User: The target is a helix-turn-helix domain-containing protein from Pseudomonadota.

Target sequence: MNQAALITIANELNHDQMRVLMALLAELDYENYIQVAQIDIADALNMQKPHVSRAVKNLIEFGIILEGPKIGRSKTYRLNPQFGWKGTVSNHKKALSNGLSVIQGGKY

Starting nanobody, numbered sequentially along the chain: QVQLVESGGGVVQPGRSLRLSCAASGSTLIIFEMGWYRQAPGKQRELVASIKVITGITNYADSVKGRFTISRDNSKNTMYLQMNSLKPEDTAVYYCYAKAVDDDPDADDKTYLYWGQGTQVTVSS

Predicted starting complex, target first:
């Protein structure tokens, strides 16, 4: 159970890291796979690309997302399956629910 | 700067237990990973166990799985290694480490690595 991890995320991620995490969660597919170019994230969030790149690196280092292979100019990522499968993500999911129905484990 | 202080090492008989502690202090950096390496005489330093601070995800060397447990006090910057069923091959100097990043998004994009001074664990009859 990762309730403590979610509280830690809320307390420890900086503004850029949180914004980028939410954008990545919005791109999740049914298998928790993410394919996105960082420049598209930067444009969507009105952030400088180096700040997006730094935030993505931090999220990987923290163990929140996993890095996958490159596809063209896009990078692939995955929500770490050890992290995000219980209802402890529900408050963040409300902020993203229009695109992220697969974050909760078991139902999907 | 992060400062790491290990404690809990010593001499024990095979089959007994020890608990190592590693206290972190003195930093505005965000520590995101802590863990233990060990180095036996004449051998390379090897990873024993690690914990991702934010997610709580742990990793263990195959040689210690099921015997060692890494944990962290969620209210402190202190990490523990519970070492059960100790064997002579566990004899080594144990070093705690911490990986950290600067919280400032405009700072250099560096991962900082800090080491403790080491604590000796000796398992012998």
């Amino acid at each position: 159970m990762n309730q403590a991890a979610l509280i830690t995320i809320a307390n420890e991620l900086n503004h850029d890291q949180m914004r980028v995490l939410m954008a990545l969660l919005a791109e999740l597919d049914y298998e928790n796979y993410i394919q996105v170019a960082q420049i598209d994230i930067a444009d969507a969030l009105n952030m400088q690309k180096p700040h997006v790149s730094r935030a993505v690196k931090n999220l990987i280092e923290f163990g929140i997302i996993l890095e996958g292979p490159k596809i063209g100019r896009s990078k692939t990522y995955r929500l770490n399956p050890q992290f995000g499968w219980k209802g402890t993500v529900s408050n963040h999911k409300k902020a993203l629910s229009n695109g992220l129905s697969v974050i909760q484990g078991g139902k999907y | 700067q992060v400062q790491l202080v290990e404690s809990g090492g010593g001499v024990v008989q095979p089959g007994r237990s020890l608990r190592l502690s590693c206290a972190a202090s003195g930093s505005t950096l965000i520590i995101f990973e802590m863990g233990w390496y060990r180095q036996a005489p004449g051998k390379q330093r090897e990873l024993v166990a690690s914990i991702k601070v934010i997610t709580g995800i742990t990793n263990y060397a195959d040689s210690v799985k099921g015997r060692f447990t890494i944990s962290r006090d969620n209210s402190k910057n202190t990490m523990y290694l519970q070492m059960n069923s100790l064997k002579p091959e566990d004899t080594a100097v144990y070093y705690c480490y911490a990986k950290a990043v600067d919280d400032d998004p405009d700072a250099d994009d560096k991962t900082y690595l800090y080491w403790g001074q080491g604590t000796q664990v000796t398992v012998s009859s």

Reply: All structures and effects of swaps discussed here are computed predictions, not measurements.

User: What does the nanobody's Asp103 to Ile do?

Reply: It is predicted to be very harmful. Asp103, in CDR3, hydrogen-bonds through its backbone to the target's Asn14. The mutant cannot be placed reliably, but a greasy, branched side chain may suit this polar spot poorly.

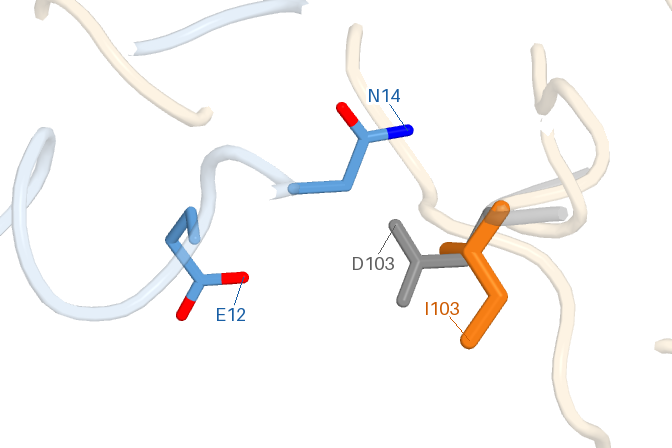
Asp103 to Ile near target Glu12 and Asn14, with the old side chain gray, the new one orange and target residues blue. Here and below, any dashes link polar atoms that lie close in one sampled model; the text counts only contacts that most of the models share.

User: And Phe32 to Tyr with Lys110 to Glu?

Reply: The modelled interaction gets much weaker. Phe32 in CDR1 rests against the target's Glu61 and Phe62, while Lys110 in CDR3 only grazes target Lys57. No dependable binding arrangement emerges, and neither swap can be blamed individually.

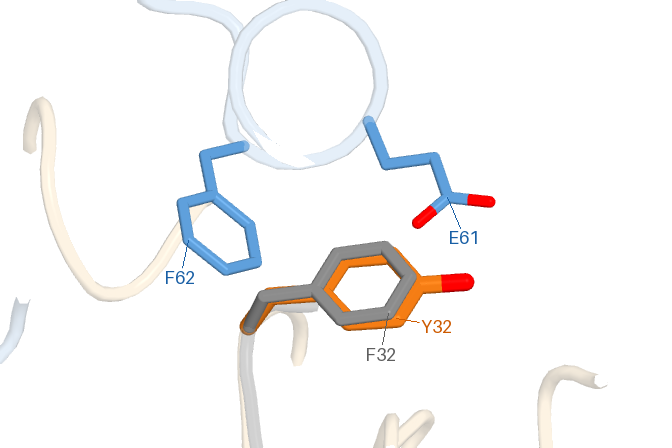
Phe32 to Tyr beside target Glu61 and Phe62.

User: What about Lys52 to His, in CDR2?

Reply: That is predicted to be harmful. Lys52 donates a hydrogen bond to the backbone of target Glu61. The mutant's placement is uncertain, though the shorter histidine may fail to reach that backbone.

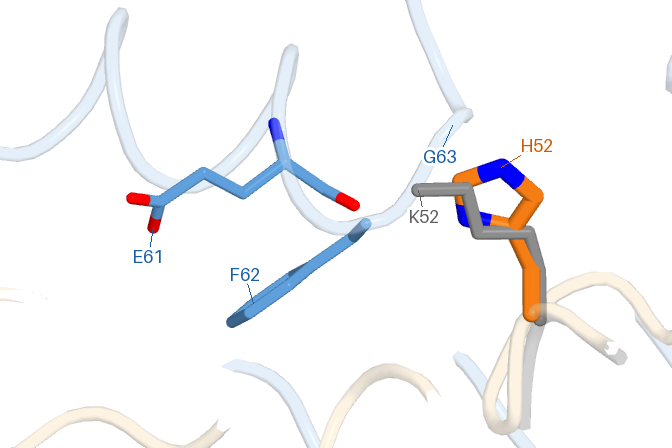
Lys52 to His near target Glu61, Phe62 and Gly63.

User: How does Asp109 to Glu fare?

Reply: The modelled interaction weakens. Asp109 in CDR3 lies against the target's Arg54 and Lys57, holding the lysine by a salt bridge and a backbone hydrogen bond. The mutant has no trustworthy pose. Since glutamate keeps the charge, length probably matters here.

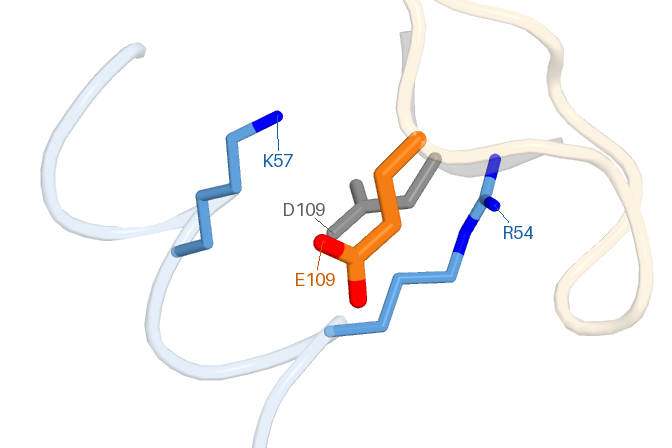
Asp109 to Glu beside target Arg54 and Lys57.

User: And Thr55 to Tyr?

Reply: The prediction is strongly harmful. Thr55 in CDR2 nestles against the target's Gly63, Ile64 and Phe83. The mutant finds no clear placement, perhaps because a large ring overfills that space.

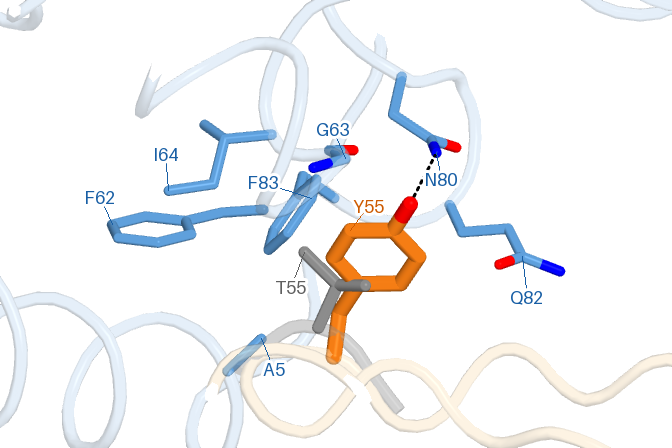
Thr55 to Tyr among target Ala5, Phe62, Gly63, Ile64, Asn80, Gln82 and Phe83.

User: What happens with Val101 to Phe?

Reply: The modelled interaction gets stronger, making this mutant the incumbent, the design to beat. Val101 in CDR3 touches target Phe62; the ring also reaches target Asn58, plausibly covering more of that helix. Elsewhere, nanobody Thr55 gains a hydrogen bond to Phe62's backbone and Ile57 meets target Phe83, while Ile54 leaves target Thr8 and Asp108 loses its backbone bond to target Arg54.

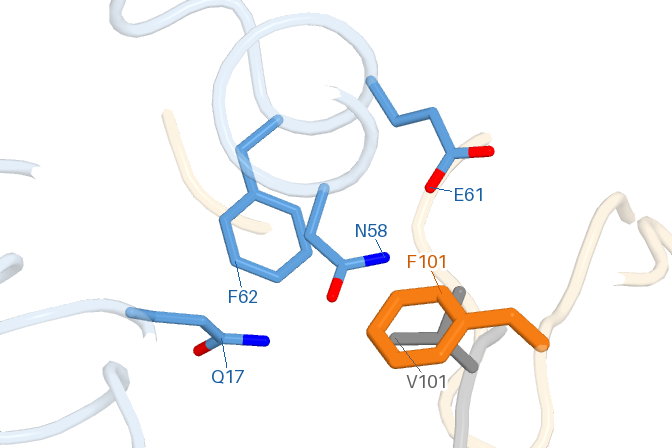
Val101 to Phe near target Gln17, Asn58, Glu61 and Phe62.

User: What about Ile30 to Lys with Asp102 to Asn?

Reply: The pair is predicted to be helpful and joins Phe101 in the new incumbent. Neither old residue has a consistent target contact in the previous one. Lys30 in CDR1 now hydrogen-bonds to the backbone of target Glu12, an acidic neighbour that should suit it. Asn102 in CDR3 binds target Arg54 through its backbone, as Asp108 does again. The credit cannot be divided between the swaps.

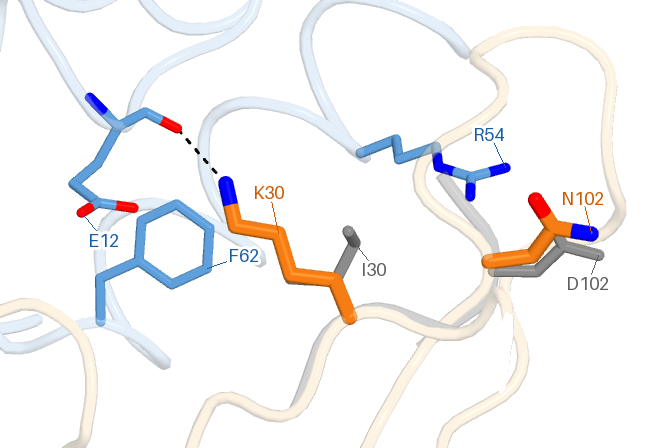
Ile30 to Lys and Asp102 to Asn, with target Glu12, Arg54 and Phe62.

User: And Gly56 to Phe?

Reply: It is predicted to be harmless but no real gain, so the incumbent stays. Gly56 in CDR2 makes no lasting contact, and the ring merely brushes target Thr8. Nanobody Lys30 and Ile54 pick up some packing while Ile57 loses target Phe83, changes that may offset each other.

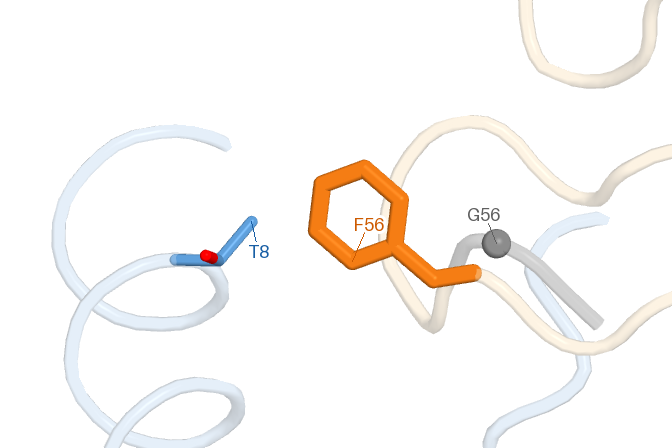
Gly56 to Phe near target Thr8.

User: What does Pro105 to Thr do?

Reply: The modelled interaction is about unchanged, and proline stays. Pro105 in CDR3 only skims the target's Asp16, His51 and Arg54. Threonine adds a backbone hydrogen bond to Arg54, which apparently brings little benefit.

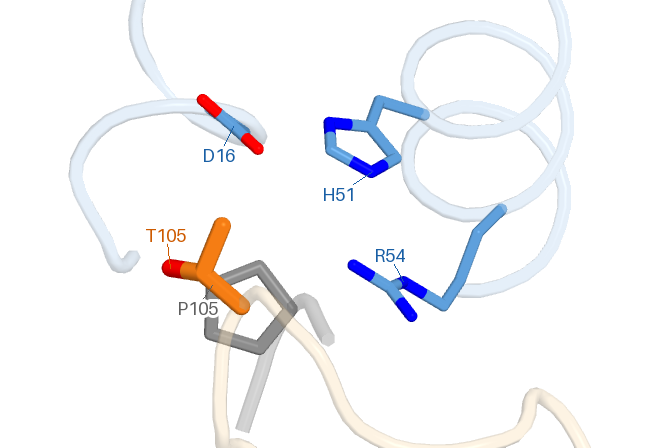
Pro105 to Thr near target Asp16, His51 and Arg54.

User: How about Lys30 to Asn?

Reply: This is predicted to be very harmful. Lys30 hydrogen-bonds to the backbone of target Glu12, and the mutant cannot be positioned with confidence. Asparagine lacks lysine's reach and charge, so either may matter, although isoleucine here allowed a pose in earlier designs.

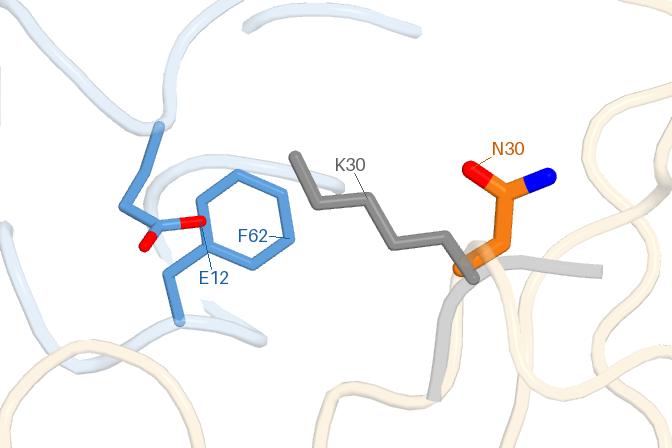
Lys30 to Asn laid onto the incumbent's pose, near target Glu12 and Phe62.

User: And Phe32 to Asp with Thr55 to Val?

Reply: Together they weaken the modelled interaction. Asp32 keeps the contact with target Phe62 but loses Glu61, whose like charge may repel it. Val55 sits against the target's Gly63, Ile64 and Phe83, but has no hydroxyl and loses the hydrogen bond to Phe62's backbone. Nanobody Asp103 and Asp109 also lose hydrogen bonds, despite some new packing elsewhere. Either swap could be responsible.

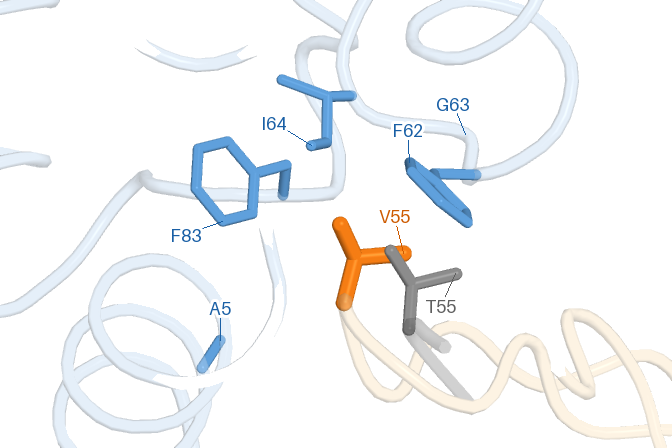
Thr55 to Val among target Ala5, Phe62, Gly63, Ile64 and Phe83.

User: What about Phe101 to Tyr?

Reply: The prediction is essentially neutral, so Phe101 remains. Tyrosine keeps the ring's contacts with target Asn58 and Phe62 and adds a hydrogen bond to target Gln17. Meanwhile, the backbone bond to target Arg54 shifts from nanobody Asp108 to Pro105, and Asp109 loses its salt bridge with target Lys57. Gains and losses may cancel.

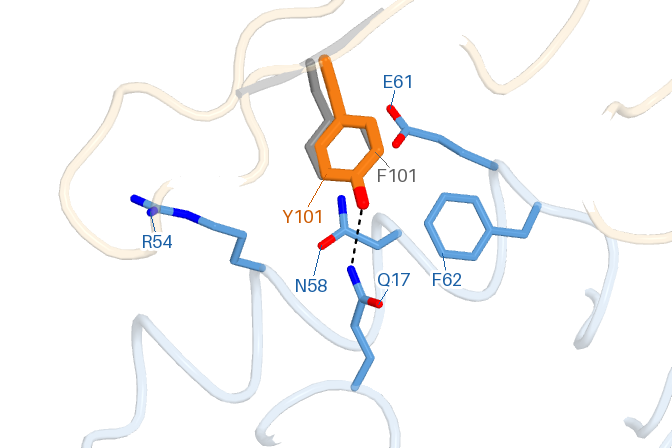
Phe101 to Tyr near target Gln17, Arg54, Asn58, Glu61 and Phe62.

User: And Lys52 to Pro?

Reply: The modelled interaction becomes far weaker. In the incumbent, Lys52 bonds to the backbone of target Glu61 and lies along Phe62 and Gly63. No reliable complex emerges. As with histidine, the long amine-tipped chain is gone, and proline may also distort CDR2.

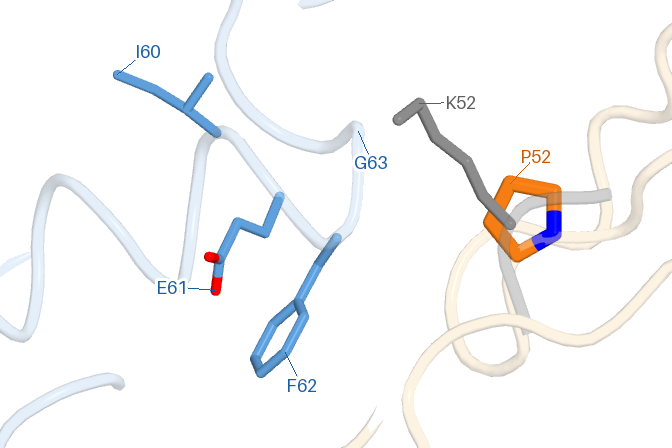
Lys52 to Pro near target Ile60, Glu61, Phe62 and Gly63.

User: How do Phe32 to Tyr and Asp109 to Tyr fare together?

Reply: They are predicted to be harmful. Tyr32 preserves the contacts with target Glu61 and Phe62. Tyr109 stays against target Arg54 and hydrogen-bonds to Asn58, but gives up the salt bridge and backbone bond to Lys57. Nanobody Asp108 and Thr111 lose their bonds to target Arg54 and Glu61, respectively. The contacts point toward position 109, though neither swap is tested alone.

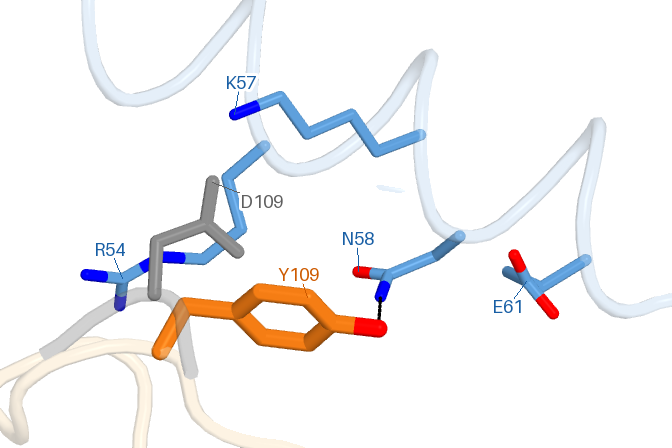
Asp109 to Tyr near target Arg54, Lys57, Asn58 and Glu61.

User: What does Asp103 to Tyr do?

Reply: It greatly weakens the modelled interaction. In the incumbent, Asp103 hydrogen-bonds to the target's Asn14 and Gln17. The mutant's position is unresolved, but tyrosine and isoleucine together suggest that this site prefers a compact, polar side chain.

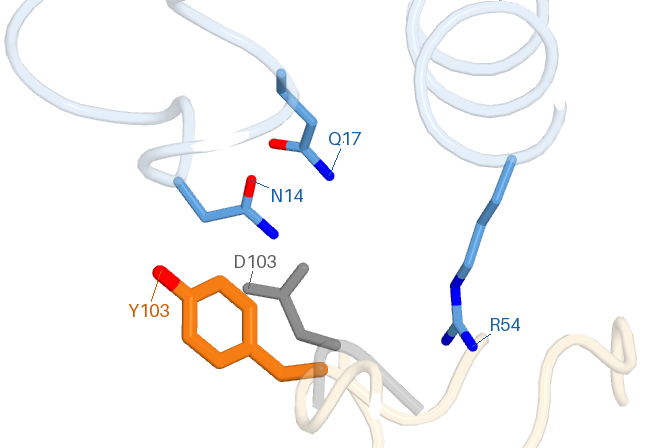
Asp103 to Tyr laid onto the incumbent's pose, near target Asn14, Gln17 and Arg54.

User: And Asp106 to Glu?

Reply: Little change is predicted, and the incumbent stands. Asp106 in CDR3 bonds to target His51 in the starting design but no longer engages the target consistently. Neither does glutamate, which probably explains the indifference.

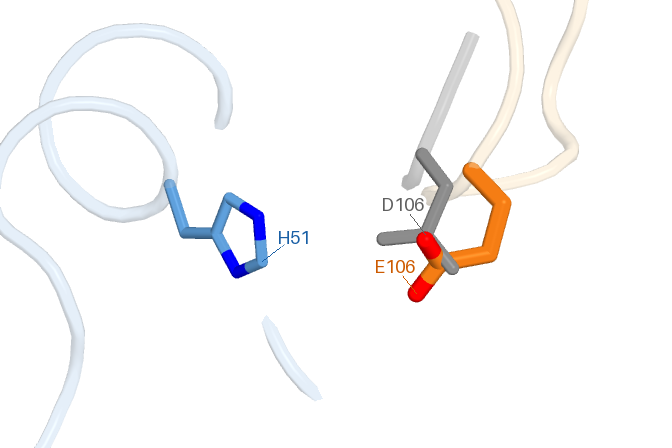
Asp106 to Glu near target His51.

User: What about Pro105 to Arg?

Reply: The modelled interaction strengthens, and this mutant becomes the incumbent. Where proline hardly makes contact, arginine forms a salt bridge with target Asp16 and both lies against and hydrogen-bonds to target His51. Its length and positive charge likely supply what threonine could not.

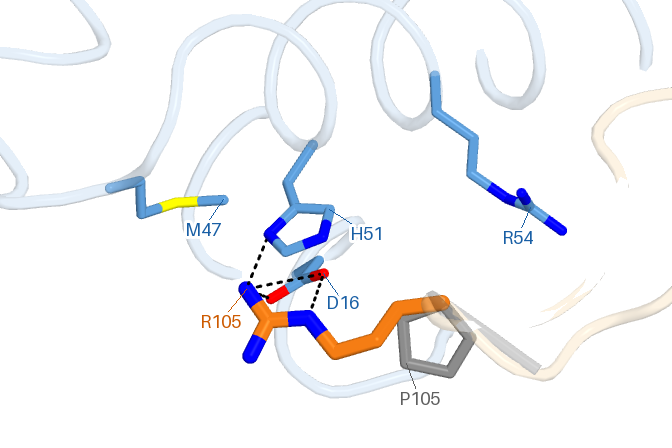
Pro105 to Arg near target Asp16, Met47, His51 and Arg54.

User: Which design is best overall?

Reply: The one combining Ile30 to Lys, Val101 to Phe, Asp102 to Asn and Pro105 to Arg. Its predicted interaction is much stronger than the starting design's, with moderate confidence in the interface.

Final sequence: QVQLVESGGGVVQPGRSLRLSCAASGSTLKIFEMGWYRQAPGKQRELVASIKVITGITNYADSVKGRFTISRDNSKNTMYLQMNSLKPEDTAVYYCYAKAFNDDRDADDKTYLYWGQGTQVTVSS

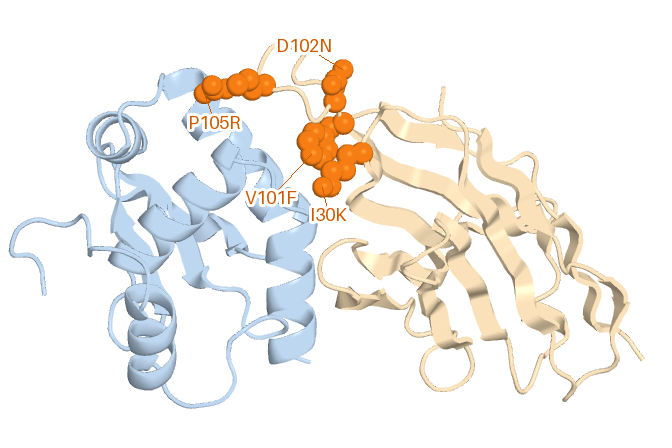
The final complex, with the target pale blue, the nanobody pale orange and side chains that differ from the start as orange spheres.

User: What does this target want from a binder?

Reply: Around the target's Glu61 and Phe62, the predictions favor nanobody rings: Phe or Tyr at 101, alongside the retained Phe32. They also favor Lys52 reaching Glu61's backbone and a small Thr55 against target Gly63, Ile64 and Phe83.

Elsewhere they favor matched charges: nanobody Lys30 with target Glu12, Arg105 with target Asp16, and Asp109 with target Arg54 and Lys57. The CDR3 backbone wraps Arg54, while nanobody Asp103 supplies compact polar bonding to target Asn14 and Gln17.

The predictions argue against bulky or greasy residues at 103, a large ring at 55, a longer acid at 109, and shortening the lysines at 30 and 52. Positions 56 and 106 tolerate the swaps tried but gain nothing from them.